# Changes to an antibody Fv against a bacterial NIPSNAP family protein

The target was a bacterial NIPSNAP family protein: MVRCRAAQHAARQRESPPGGEHTMIYELRIYDAEPGKLSGLNRRFNDHTMNLFARYGIKVVGFWENVDSEDGQLIYICEFADQDAMDVAWDAFRADPDWQAAKAASERDGELVANITSIVMTTTPYAPDQ

The starting Fv (H: heavy, L: light, each numbered sequentially) was: VH: QVQLVQSGAEVKKPGASVKVSCKGSGYNLTPERIHWVRQAPGQRLEWIGEIKMKSGKAKYNQKFKGRVTLTVDISASTAYMELSSLRSEDTAVYYCAREGIEGSWHIWGQGTLVTVSS VL: DVVMTQSPLSLPVTPGEPASISCRSSQSLVNSRGGNFLNWYLQKPGQSPQLLIYGASYRKSGVPDRFSGSGSGTDFTLKISRVEAEDVGVYYCMQSFQLPYTFGQGTKVEIK

All structures and binding outcomes here are computed predictions, with no measurements behind them.

## H:Glu32→Met/L:Phe37→Ala

H:Glu32, in CDR-H1, had no persistent target contact, whereas L:Phe37, in CDR-L1, rested against target Ala95. Benchmarked against the parent (the best design so far), the Met/Ala mutant ranked far lower for predicted binding. It could not be placed reliably on the target. Losing the aromatic cover over Ala95 was a plausible cause, although the methionine may have contributed.

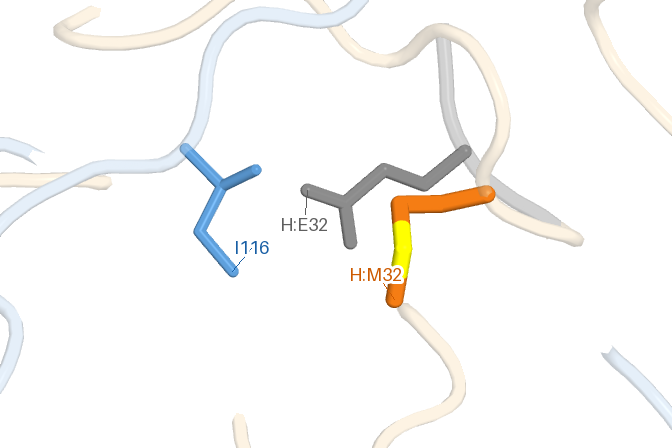
H:Glu32→Met near target Ile116, with the old side chain gray, the new one orange and the target blue. In every panel, a dashed line is a polar contact in that particular model; a bond that most other predictions lack is treated as absent in the text.

## H:Lys54→Gln/L:Tyr54→Thr

H:Lys54, in CDR-H2, hydrogen-bonded to the backbone and side chain of target Ser118 and lay against Val120 on the same strand. Framework residue L:Tyr54 contacted target Gln100. The mutant was expected to lose much of the parent's affinity. No dependable complex emerged, perhaps because the shorter side chains loosened two separate patches at once.

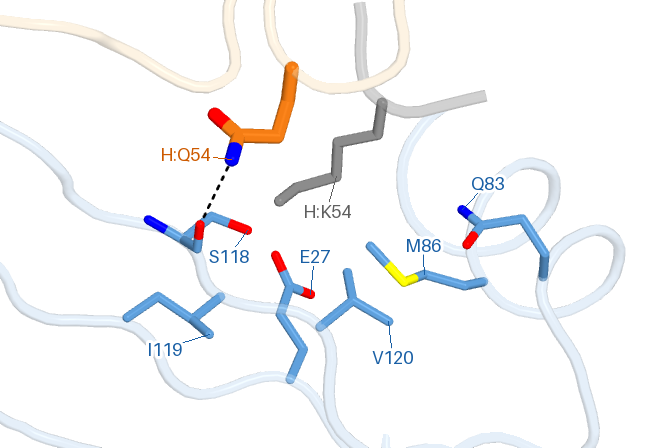
H:Lys54→Gln with target Ser118, Ile119 and Val120.

## H:Glu102→Lys/L:Gly55→Gln

H:Glu102, in CDR-H3, formed a salt bridge with target Lys103 and a backbone hydrogen bond to Gln100, which L:Gly55 of CDR-L2 grazed. With lysine and glutamine, the binder was predicted to hold the target far less firmly. Its placement was uncertain. The reversed charge probably repelled Lys103, and glutamine may have crowded the same helix.

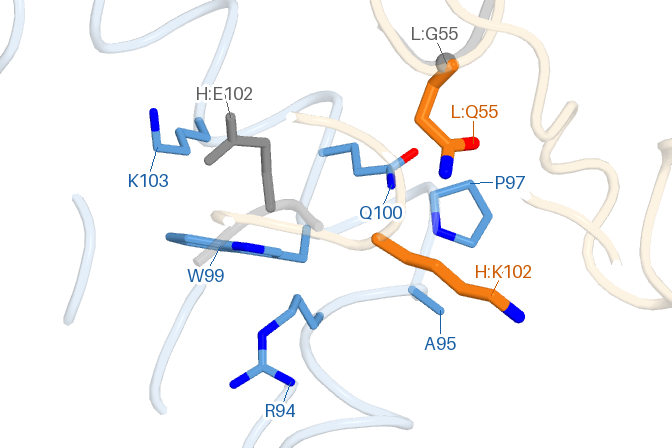
H:Glu102→Lys/L:Gly55→Gln with target Trp99, Gln100 and Lys103.

## L:Arg33→Ser/L:Tyr58→Asn

L:Arg33, in CDR-L1, paired with target Asp96 and lay against Pro97 and the like-charged Arg55. L:Tyr58, in CDR-L2, covered target Gln100, Ala101 and Ala104. Serine and asparagine were predicted to make a much poorer binder than the parent. No reliable contacts could be assigned, but these small polar residues presumably sacrificed both a salt bridge and buried surface.

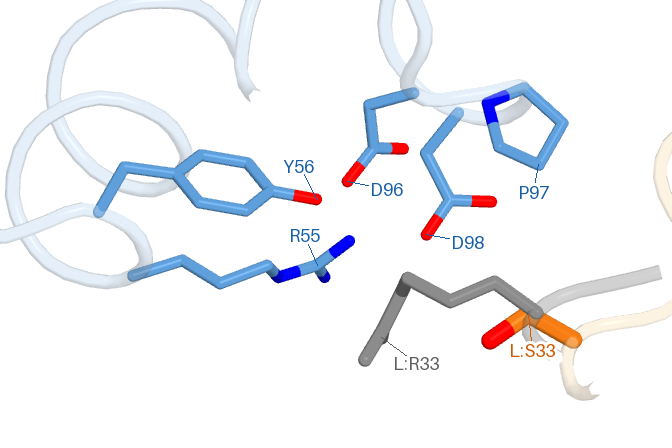
L:Arg33→Ser with target Arg55, Asp96 and Pro97.

## H:Glu99→Asp/L:Arg33→Asn

Both changes shortened salt-bridging residues: H:Glu99 of CDR-H3 paired with target Arg94, and L:Arg33 with target Asp96. Computed affinity was far lower than the parent's. The binding mode was unresolved. Aspartate kept the charge but may have lacked reach, while neutral asparagine could not form an ion pair.

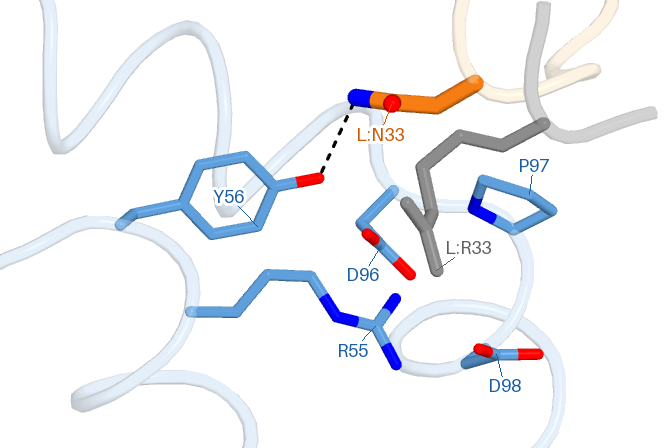
L:Arg33→Asn with target Arg55, Asp96 and Pro97.

## H:Glu99→Asp/L:Ser61→Asn

The same shortening opposite target Arg94 accompanied a change at L:Ser61, in CDR-L2, which hydrogen-bonded to the backbone of target Glu111. The predicted consequence was greatly weakened binding. No trustworthy complex was obtained. Two losses sharing H:Asp99 cast suspicion on it, although it was never tested alone.

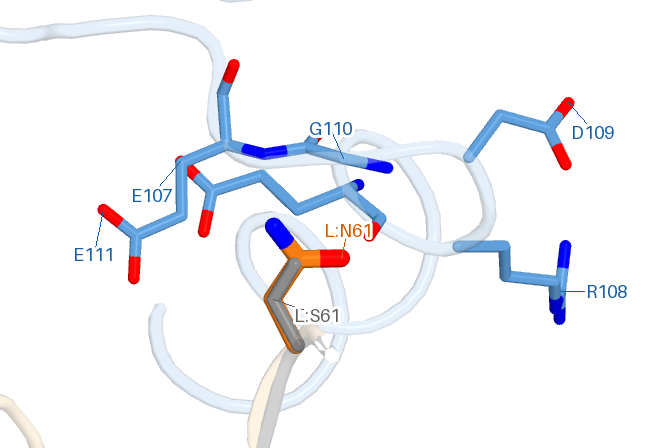
L:Ser61→Asn beside target residues Glu107 to Glu111.

## H:Lys54→Gln/L:Gly35→Trp

Glutamine again replaced the lysine contacting target Ser118 and Val120, while tryptophan replaced a CDR-L1 glycine that brushed target Pro97. Against the parent, this mutant ranked far lower for predicted binding. Its orientation was uncertain. Either lost strand contacts or a bulky indole in a glycine's space could have been responsible.

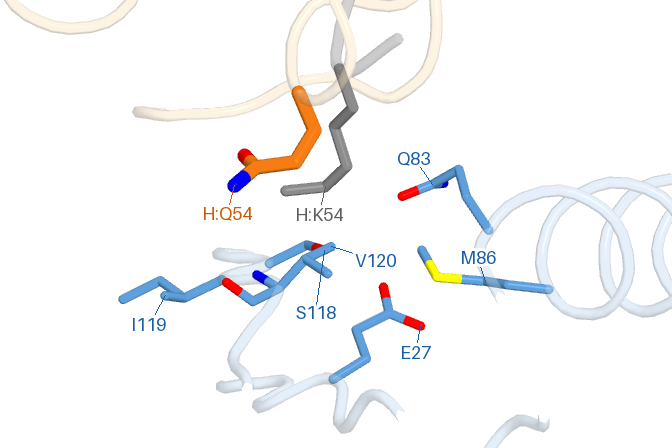
H:Lys54→Gln with target Gln83, Met86, Ser118 and Val120.

## H:Thr30→Ile

H:Thr30, in CDR-H1, hydrogen-bonded to the backbone of target Ser118. The isoleucine mutant was expected to keep roughly the parent's affinity and was not retained. Isoleucine only skimmed target Ile116 and Ser118, but L:Tyr54 and L:Ser61 gained hydrogen bonds to the target backbone at Gln100 and Glu107, respectively. The threonine's bond thus appeared dispensable or readily offset.

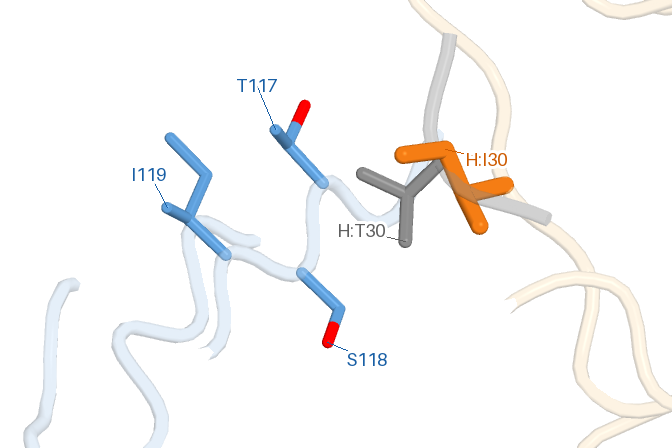
H:Thr30→Ile with target Thr117, Ser118 and Ile119.

## H:Lys54→Glu/L:Tyr54→Gln

These changes reversed the charge beside target Ser118 and Val120 and removed the ring against target Gln100. The modelled binder held the target far less firmly. It adopted no well-defined position. Glutamate cannot donate hydrogen bonds as lysine does, but the missing ring might have mattered as much.

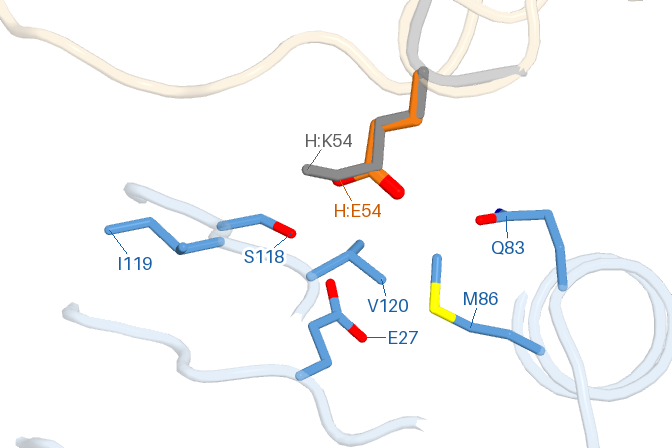
H:Lys54→Glu with target Glu27, Ser118 and Val120.

## L:Tyr58→Phe

This change removed the hydroxyl from the ring covering target Gln100, Ala101 and Ala104. It was predicted to make a better binder, and the mutant became the parent. Phenylalanine kept all three contacts, while H:Asn28 gained packing against target Thr117 and L:Ser61 a hydrogen bond to the Glu107 backbone. The alanine-bearing helix face probably suited a less polar ring.

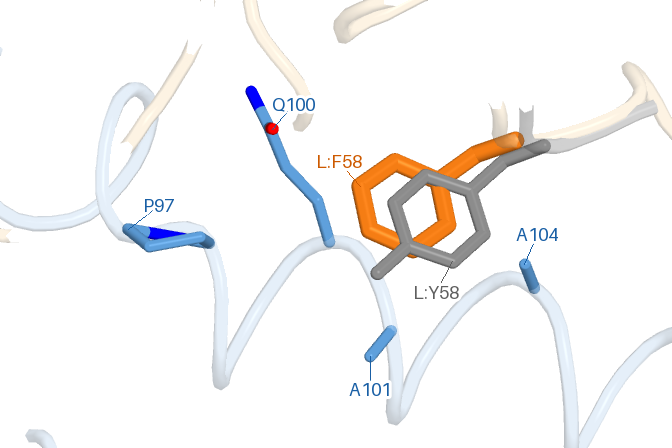
L:Tyr58→Phe with target Gln100, Ala101 and Ala104.

## L:Asn31→Tyr/L:Gly55→Gln

Two residues with only glancing contacts were enlarged: L:Asn31 of CDR-L1, beside target Ala95, and L:Gly55, beside target Gln100. Predicted affinity was far below the parent's. No convincing complex formed. Slight contact may not have meant spare room, particularly at the glycine.

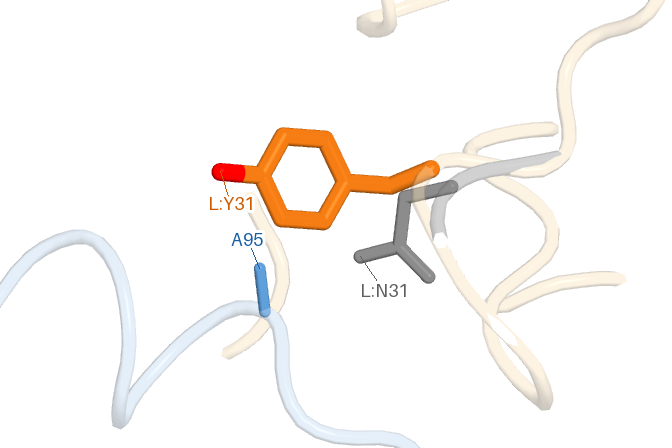
L:Asn31→Tyr with target Ala95.

## H:Gly103→Leu/L:Arg59→Leu

H:Gly103, in CDR-H3, lightly touched target Arg94, as L:Arg59, in CDR-L2, did target Ala104. The computed consequence of the two leucines was strengthened binding, and both were carried forward.

H:Leu103 packed against target Arg94 and Ala95, whereas L:Leu59 remained peripheral. The binder shifted: H:Ile101 gained packing with target Phe93 and Arg94, and L:Tyr54 bonded to the Ala104 backbone. Meanwhile, H:Lys52 lost its packing against target Asp87, and H:Lys57 its salt bridge to Asp84. Added nonpolar contact with the helix may have outweighed these losses, though neither change was isolated.

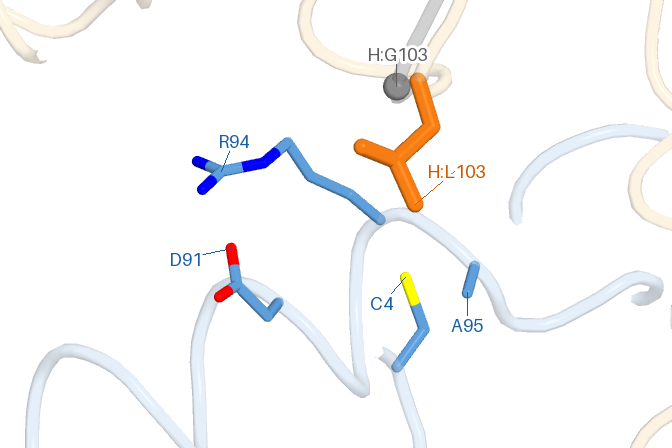
H:Gly103→Leu with target Asp91, Arg94 and Ala95.

## H:Lys54→Met

In this parent, H:Lys54 retained only its hydrogen bond to the target Ser118 backbone. The methionine mutant ranked about equally for predicted binding and was not kept. Methionine scarcely reached Ser118, and H:Ile101 lost its packing against target Phe93. The lysine's charge and bond apparently contributed little in this arrangement.

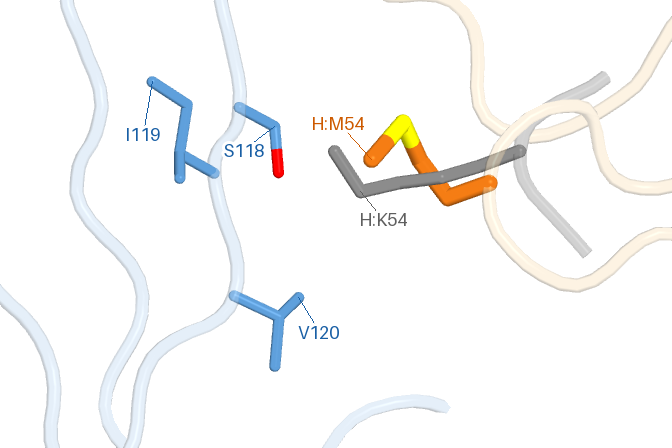
H:Lys54→Met with target Ser118, Ile119 and Val120.

## H:Glu32→Asp/H:Lys54→Arg

Both changes conserved charge, one at a glutamate without lasting target contact, the other at the lysine bonded to target Ser118. The mutant was expected to gain affinity and became the parent.

H:Arg54 hydrogen-bonded to both backbone and side chain of Ser118 and lay against Val120, while H:Asp32 found no stable partner. The binder shifted again, and H:Ile101 exchanged packing with target Phe93 and Arg94 for Arg29 and Ile116, its backbone bond moving from Trp99 to Arg94. Arginine's reach and multiple donors offered a likely explanation, although aspartate could have acted indirectly.

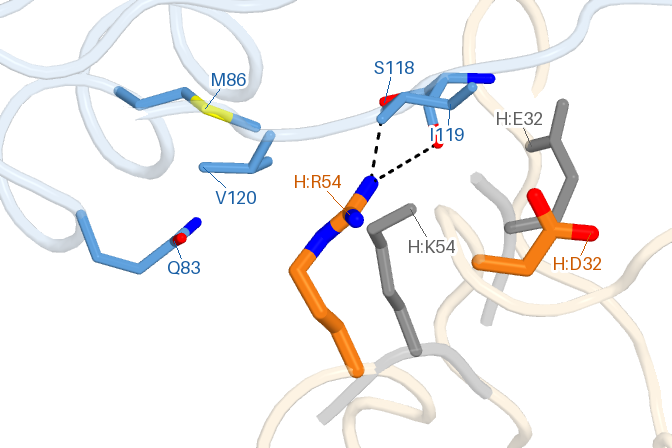
H:Glu32→Asp/H:Lys54→Arg with target Ser118, Ile119 and Val120.

## H:Thr30→Ile

By now, H:Thr30 had no consistent contact with the target. With isoleucine, the modelled binder held the target about as firmly, and the parent stood. The new side chain also made no lasting contact, which probably explained the tolerance.

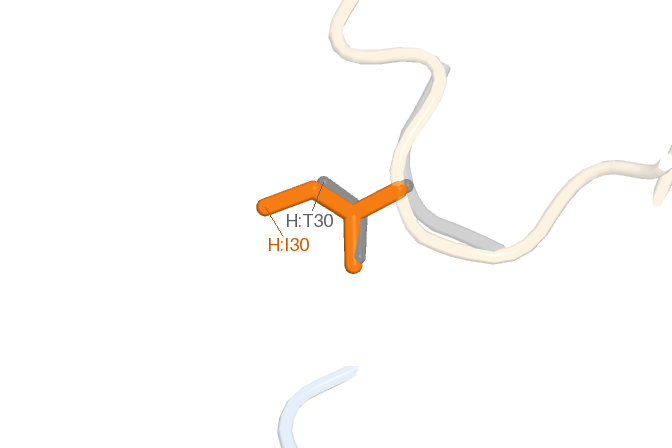
H:Thr30→Ile, with no target residue near enough to draw.

## L:Gly55→Ser

A small polar side chain was added to the glycine that grazed target Gln100. This was predicted to make a far poorer binder than the parent. Serine gained a hydrogen bond to Gln100, so the contacts did not explain the loss. Together with both L:Gln55 mutants, the result suggested a need for glycine's small size or backbone freedom.

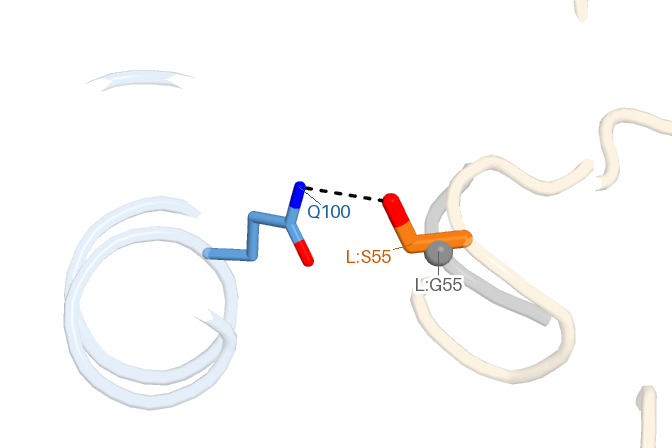
L:Gly55→Ser with target Gln100.

## L:Ser96→Tyr/L:Leu99→Pro

Neither of the original CDR-L3 residues steadily engaged the target. The mutant's computed affinity was similar to the parent's, and it was not adopted. L:Tyr96 just reached target Gln100 and L:Pro99 had no regular partner, suggesting that both sat at the margin of the interface.

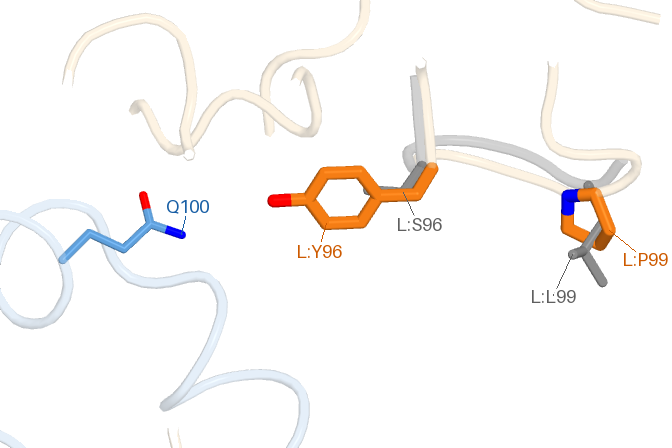
L:Ser96→Tyr/L:Leu99→Pro with target Gln100.

## The retained changes and the target's preferences

The best design carried H:Glu32→Asp/H:Lys54→Arg/H:Gly103→Leu/L:Tyr58→Phe/L:Arg59→Leu. It ranked far above the starting Fv for predicted binding, with a confidently modelled interface.

Its sequence was: VH: QVQLVQSGAEVKKPGASVKVSCKGSGYNLTPDRIHWVRQAPGQRLEWIGEIKMRSGKAKYNQKFKGRVTLTVDISASTAYMELSSLRSEDTAVYYCAREGIELSWHIWGQGTLVTVSS VL: DVVMTQSPLSLPVTPGEPASISCRSSQSLVNSRGGNFLNWYLQKPGQSPQLLIYGASFLKSGVPDRFSGSGSGTDFTLKISRVEAEDVGVYYCMQSFQLPYTFGQGTKVEIK

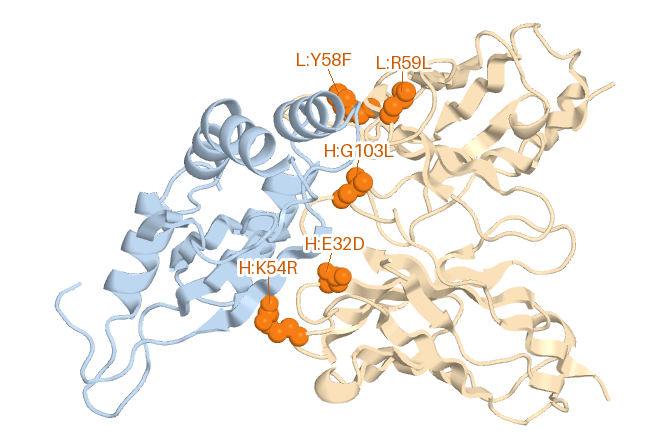
The final complex, with the target pale blue, the binder pale orange and the changed side chains as orange spheres.

The predictions favored nonpolar contact along the target's helical surface: phenylalanine at L:58 over Gln100, Ala101 and Ala104, and probably leucine at H:103, which finally lay against target Lys103. At the Ser118 strand they favored a long hydrogen-bond donor, H:Arg54, tested only alongside H:Asp32. They also supported keeping the rings of L:Phe37 and L:Tyr54, the long side chain of L:Arg33, and the acids H:Glu99 (facing target Arg94) and H:Glu102 (facing Arg44 and Lys103), though this evidence came from paired changes.

Changes at H:30, L:96 and L:99 offered little. The predictions argued against shortening or reversing the CDR-H3 acids, against replacing interface rings with small residues and, most directly, against adding a side chain at L:Gly55.